Side-chain preferences of a minibinder for S-adenosylmethionine tRNA ribosyltransferase

A tryptophan with an arginine as its neighbour marked the helical part of the site studied on S-adenosylmethionine tRNA ribosyltransferase. Further arginines, a methionine and loops rich in small residues made up much of the rest.

Target sequence: MTETDRQLARRLERVIVDLLERRAATASICPSDAAREAYEGDGEGWRDLMEPARRAAWRLVAAGEVEVTQAGRPVTEDEVHGPVRIRRARR

Starting binder of 67 residues: SPLTPAQRARFNELMAEAKSQVVKELAAESGLSEEEIREKYGPIIYAAVRGDVDDWLGKEIDAEEAQ

Predicted structure:
Amino acid sequence: MTETDRQLARRLERVIVDLLERRAATASICPSDAAREAYEGDGEGWRDLMEPARRAAWRLVAAGEVEVTQAGRPVTEDEVHGPVRIRRARR
Amino acid sequence: SPLTPAQRARFNELMAEAKSQVVKELAAESGLSEEEIREKYGPIIYAAVRGDVDDWLGKEIDAEEAQ
């Protein structure tokens, strides 16, 4: 992983956490919310950040910071079969 | 490229599921009914989830074409 890739990963993780902190504790976001927030240009370039955003979400799951859900239920990366939501890990 | 009829049907299916998730969450948070949420925020919810649906559909198409 290059330095630029590490910087992007850290930025997307921070963006996910920050977006969730600005929401109610039970609220969730889409990976595209994080991609759009992190993107520094015009147009549709944020789409290139979708895979990095999903990877950042899974790293945060591994760190115990968030959950990734489908149909309101936490799932593992192997169980994912469609678009997901990201929410704070339950306390 | 334009979507095939099967891909368009899959897009609609994914959109309905994704929108339903957001509607349920917003109703639970606000105390409004799901019907009220859809009426007031339908276009906003559609715009919010469409990016993720487009991305997921693209992954399914790519995986199928790699077969």

All structures and effects on binding were computational judgments of a modelled interface, and none was measured. Each round mutated the working design, meaning the best sequence up to that point.

Round 1 changed E to R at position 25, in binder helix 1, and D to N at position 52, in helix 2. Predicted affinity diminished versus the working design. Binder E25 had formed a salt bridge with target R85 and a hydrogen bond with S28, while binder D52 had hydrogen-bonded to target S32. The variant could not be placed reliably. Charge reversal beside R85 was a plausible cause, although neither mutation was tested alone.

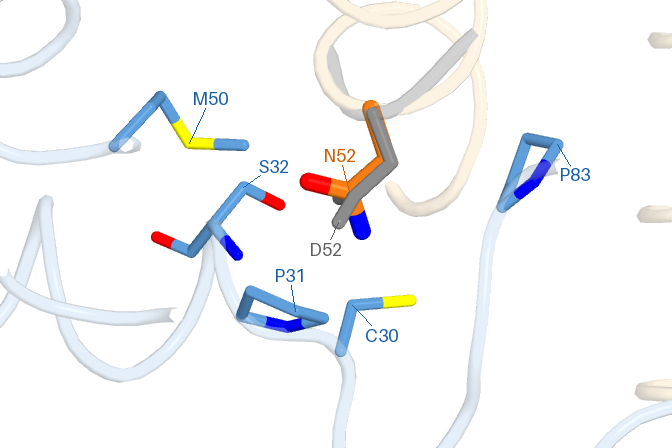
D to N at position 52, overlaid on the earlier pose near target C30 and S32, with the old side chain gray, the new one orange and target residues blue. The close-ups each come from a single predicted structure, whose polar contacts are dashed; the discussion ignores those that don't recur across predictions.

Once round 2 had introduced D to I at position 52 and D to R at position 54, computed affinity was lower. The binding geometry was uncertain, but isoleucine could not supply side-chain hydrogen bonds to target S32. The new arginine also replaced an acid paired with target R47, possibly turning attraction into repulsion.

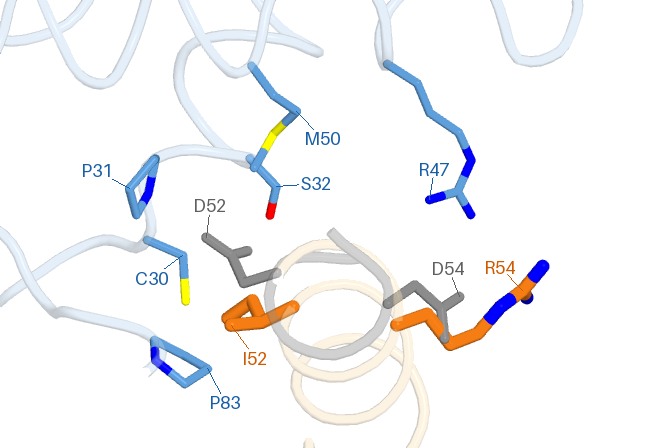
D to I at position 52 and D to R at position 54, overlaid on the earlier pose near target S32 and R47.

Round 3 combined V to I at position 49 with D to R at position 55, and the variant was predicted to bind more weakly. Binder V49 had only grazed target C30, whereas binder D55 had rested on target M50 and paired with R54. No dependable pose emerged, and facing one arginine with another seemed the likelier liability.

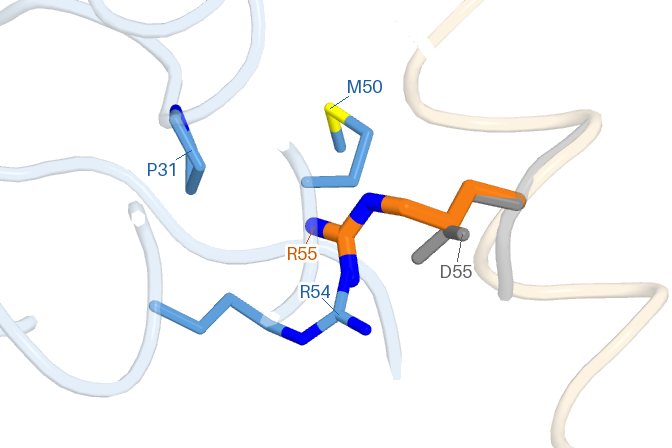
D to R at position 55, overlaid on the earlier pose near target M50 and R54.

Round 4 changed Q to V at position 21 and V to W at position 53. Modelled affinity diminished. Binder Q21 had hydrogen-bonded to the backbone of target A71 and G72, which a valine side chain cannot do. Binder V53 had lightly touched target P83, where tryptophan may have been too bulky, but the complex was too uncertain to confirm this.

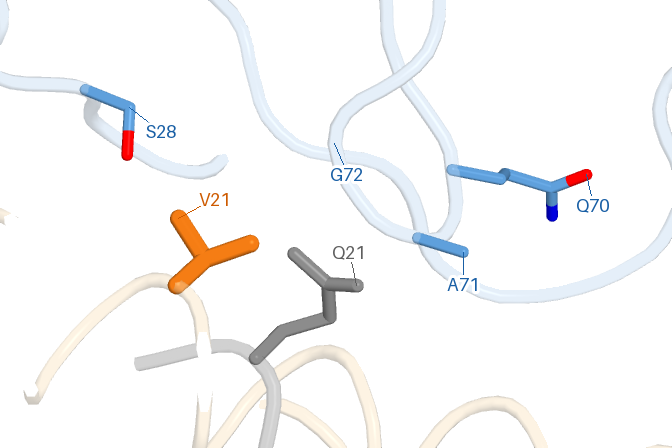
Q to V at position 21, with target Q70, A71 and G72.

With G to P at position 51 and K to G at position 59 in the sequence, predicted affinity in round 5 was far higher. Binder G51 had scarcely reached target W46 and R47, whereas proline packed against the tryptophan ring. Removing binder K59 took a positive charge away from target R54. Either the added nonpolar contact or the relief of repulsion could have contributed. Elsewhere, binder E25 gained contacts with target A27 and the S28 backbone, and binder Q21 lost its hydrogen bond to target G72. Both mutations were carried forward.

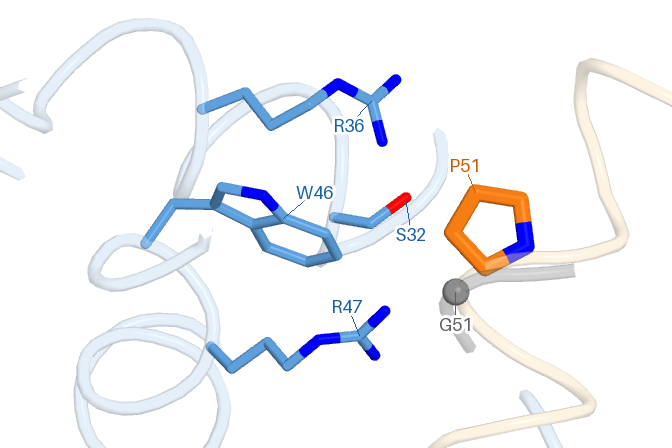
G to P at position 51, with target S32, W46 and R47.

The round 6 variant, with E to Y at position 25 and D to F at position 55, was expected to bind far more weakly than the new working design. Aromatic rings replaced the acids paired with target R85 and R54, and no reliable pose remained. Losing a salt bridge from each helix probably outweighed any packing the rings offered.

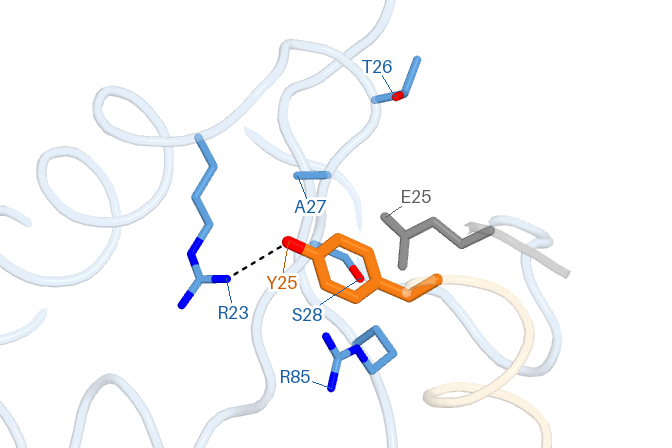
E to Y at position 25, with target A27, S28 and R85.

Round 7 changed D to E at position 55 and W to T at position 56. Computed affinity diminished sharply. Binder W56 had lain along the target loop from V80 to P83, a surface that threonine is too small to cover. Since glutamate preserved the charge at 55, the missing ring was the stronger suspect, though the variant's placement was unresolved.

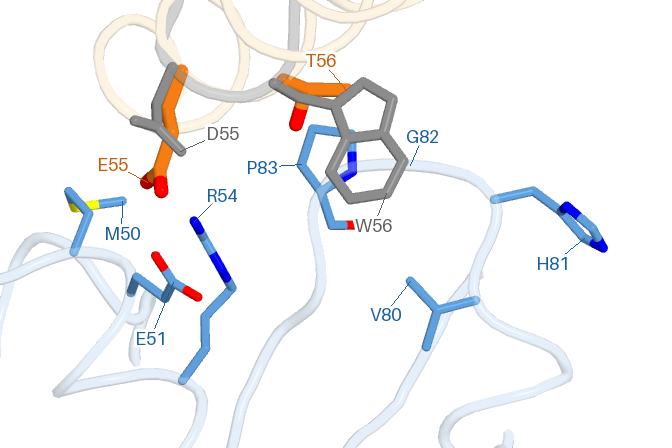
D to E at position 55 and W to T at position 56, overlaid on the earlier pose near target R54 and V80 to P83.

Once round 8 had introduced Q to Y at position 21 and V to I at position 22, predicted affinity was much lower. Isoleucine lay against target R85 as valine had. Tyrosine still touched target A71, G72 and R85 but lacked glutamine's hydrogen bonds to T69 and the A71 backbone. These differences did not clearly account for so large a decline.

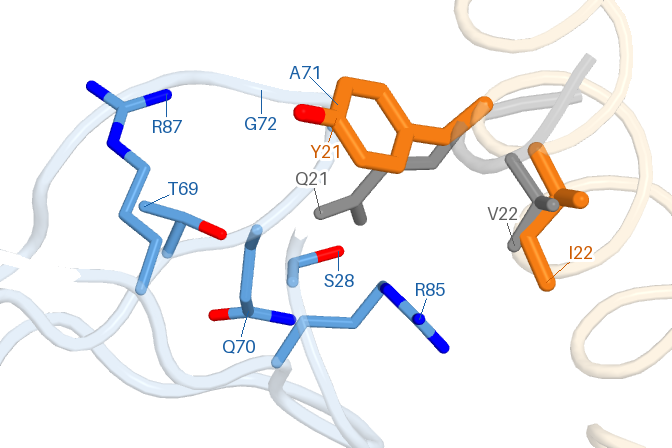
Q to Y at position 21 and V to I at position 22, with target T69, A71 and R85.

Round 9 paired D to N at position 52 with D to E at position 55, giving far weaker modelled binding. Both changes were conservative, one neutralizing the acid beside target S32 and the other lengthening the acid paired with target R54, yet the binder had no well-defined position. Each had already appeared in a less favored variant, but never alone.

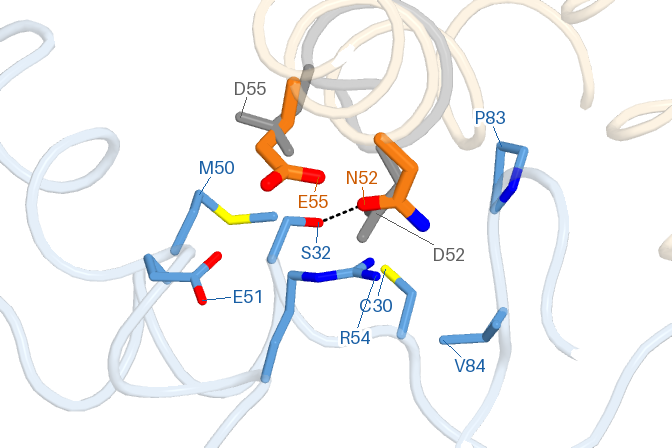
D to N at position 52 and D to E at position 55, with target S32, M50 and R54.

Round 10 changed E to Y at position 25 and V to D at position 49. Predicted affinity fell steeply. Tyrosine again removed the acid that engaged target S28 and R85, and an aspartate at 49, where valine had only brushed target C30 and R85, apparently did not compensate. The new contacts could not be assigned.

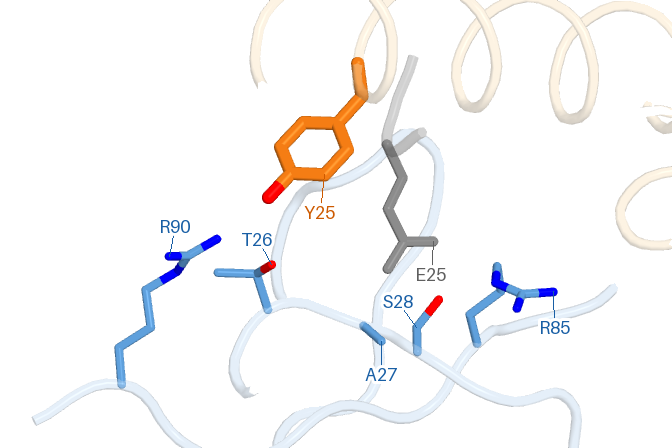
E to Y at position 25, overlaid on the earlier pose near target S28 and R85.

With D to E at position 54 and D to L at position 55 in place, computed affinity in round 11 was higher. Binder D54 had by then no consistent contact, whereas the longer glutamate reached target R47 to form a salt bridge. Leucine gave up the bridge to target R54 and packed against M50 and E51, suggesting that position 55 did not require an acid. Binder A47, A48 and E29 gained contacts with target R36, C30 and A27, respectively, while binder Q21 and E25 lost hydrogen bonds to the target backbone. Both mutations entered the working design.

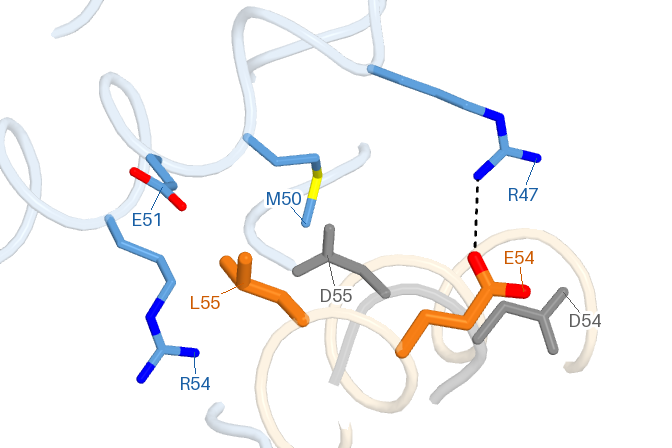
D to E at position 54 and D to L at position 55, with target R47, M50, E51 and R54.

The round 12 variant, with L to I at position 14 and P to A at position 51, was predicted to bind far more weakly. Binder L14, in helix 1, had made only marginal contact with target P83, but binder P51 had nestled among target S32, W46 and M50. Alanine probably filled that space less well, although no trustworthy pose was available to show it.

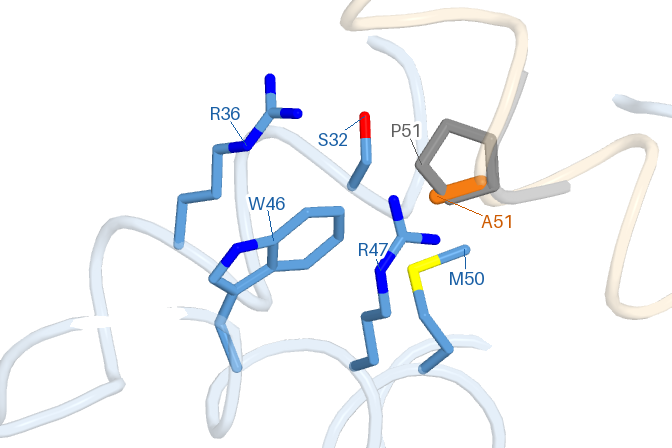
P to A at position 51, with target S32, W46 and M50.

Round 13 changed Q to S at position 21 and D to E at position 52. Modelled affinity diminished greatly. Binder Q21 had rested on target A71. In this working design, binder D52 sat among target P31, M50 and P83, with a salt bridge to R54 and a hydrogen bond to the V84 backbone. The variant's geometry was uncertain, but so enclosed a position may have left no room for an extra methylene group.

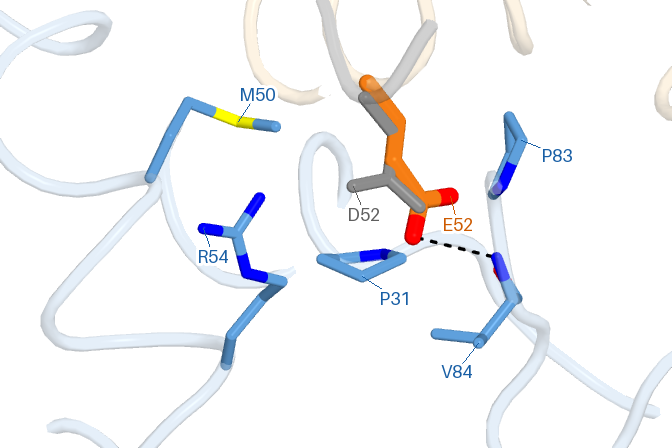
D to E at position 52, with target P31, R54, P83 and V84.

Once round 14 had introduced L to K at position 14 and A to Y at position 48, expected affinity was much lower. Binder A48 had lain against target C30, close enough for its backbone to hydrogen-bond to S32. Tyrosine may have prevented that approach, and lysine added positive charge near an arginine-rich surface. Neither new side chain could be located with confidence.

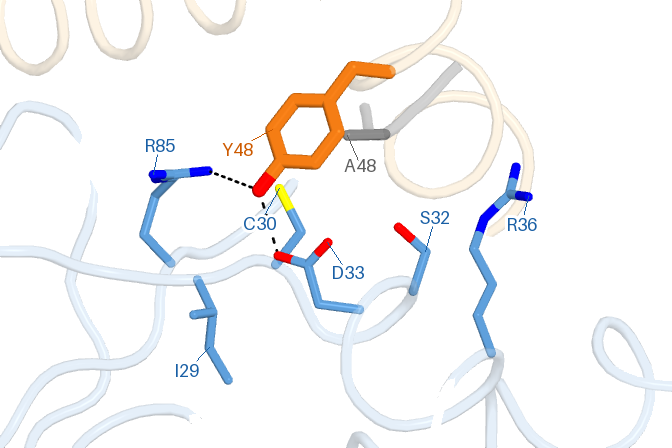
A to Y at position 48, with target C30, S32 and D33.

Round 15 combined E to W at position 29 with E to Q at position 54, and predicted binding was far weaker. Glutamine kept the reach of binder E54 but lacked the charge for its salt bridge with target R47. Tryptophan added bulk where binder E29 had touched target A27. Either could explain why the variant had no settled pose.

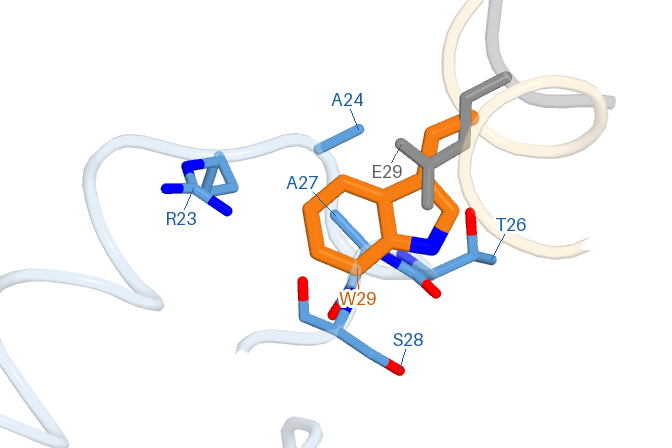
E to W at position 29, overlaid on the earlier pose near target T26 and A27.

Round 16 changed R to L at position 50 and G to K at position 59. Computed affinity improved over the working design. Neither residue at 50 touched the target consistently, so the contacts did not reveal that mutation's role. The restored binder K59 formed a salt bridge with target E51, whereas in the starting design it had lain near target R54. Its value thus appeared to depend on which charge it faced. Both mutations were kept.

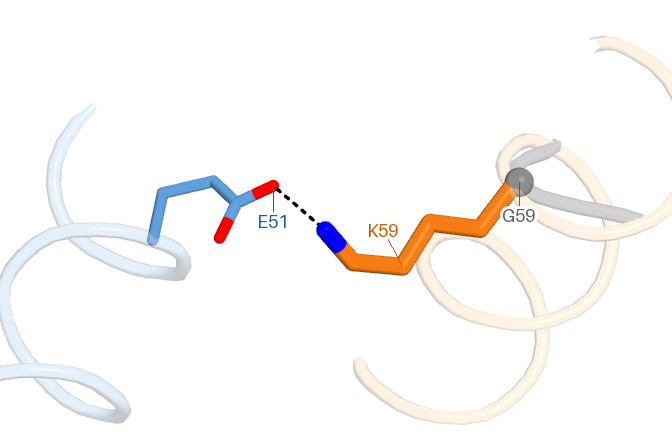
G to K at position 59, with target E51.

With V to W at position 22 and P to I at position 51 in the sequence, predicted affinity in round 17 was far lower. Binder V22 had packed against target R85, and binder P51 against target S32, W46 and M50. Both replacements were larger and still hydrophobic, yet the complex was poorly defined, suggesting that shape mattered at one or both positions.

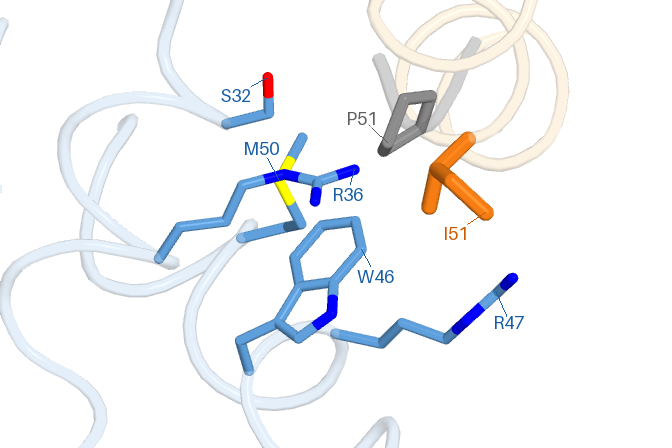
P to I at position 51, with target S32, W46 and M50.

The round 18 variant, with E to A at position 29 and E to R at position 54, was modelled as binding much more weakly. Alanine lost the contact with target A27, and the new arginine lay close to target R47, putting like charges where a salt bridge had been. Together with rounds 2 and 15, this pointed to a preference for an acid at binder position 54.

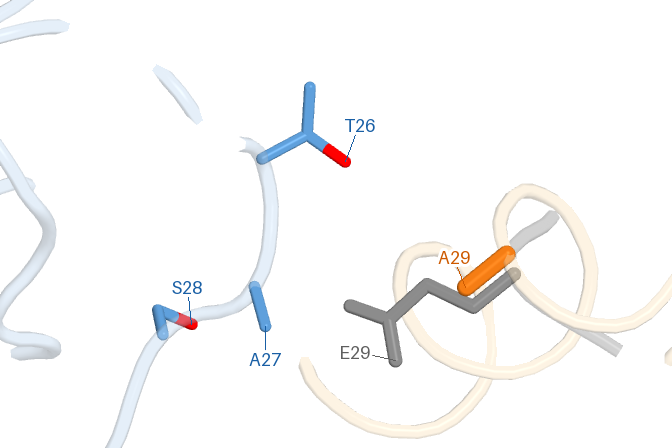
E to A at position 29, with target T26, A27 and S28.

Round 19 changed Q to E at position 21 and L to E at position 55. Predicted affinity diminished. Binder E21 added hydrogen bonds to target T69 and the backbone of A71 and G72. Binder E55 bridged to target R54 but also approached the like charge of target E51. Meanwhile, the backbone of binder A47 and A48 lost its hydrogen bonds to target R36 and S32, and binder A18 left target P83. These losses and the repulsion may have outweighed the new contacts.

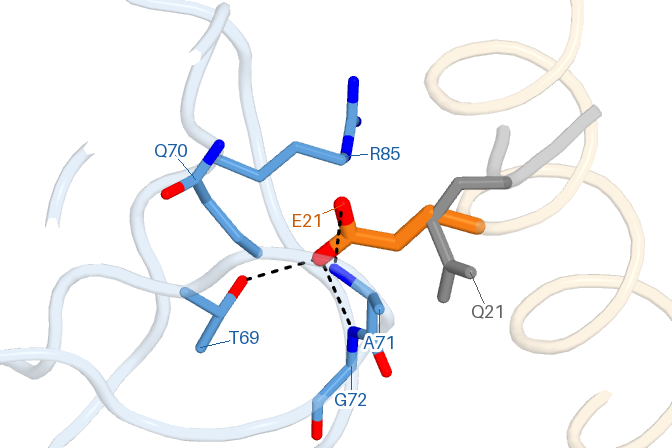
Q to E at position 21, with target T69, A71, G72 and R85.

The best design overall came from round 16. It had a confidently modelled interface and was predicted to bind far more tightly than the start. Its net mutations were R to L at position 50, G to P at position 51, D to E at position 54 and D to L at position 55.

Final sequence: SPLTPAQRARFNELMAEAKSQVVKELAAESGLSEEEIREKYGPIIYAAVLPDVELWLGKEIDAEEAQ

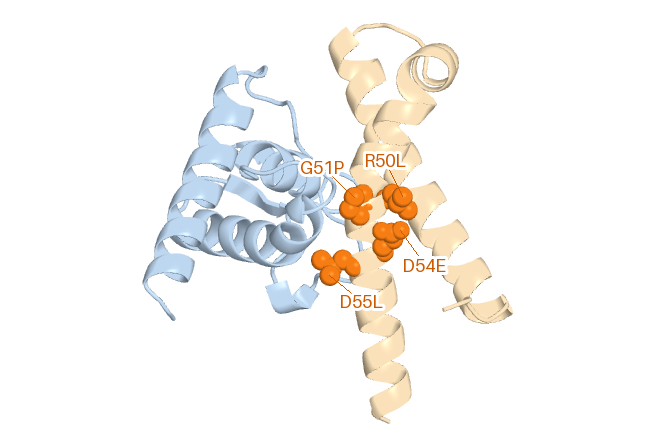
The final complex, with the target pale blue, the binder pale orange and side chains that differ from the start as orange spheres.

Because mutations came in pairs, the preferences at single positions remained inferences. In binder helix 2, the predictions favored a small residue at 48 against target C30, proline at 51 against target W46, a short acid at 52 for target R54 and a longer acid at 54 for target R47. They also favored leucine at 55 and lysine at 59 beside target E51, and tryptophan at 56 along target V80 to G82. In helix 1, they favored glutamine at 21 by target A71, compact valine at 22 and glutamate at 25 at target R85, and glutamate at 29 by target A27. They disfavored positive charges facing the target's arginines, loss of the acids at 25, 52 or 54, replacement of binder P51 or W56, and large aromatic rings at 21, 22, 29, 48 or 53.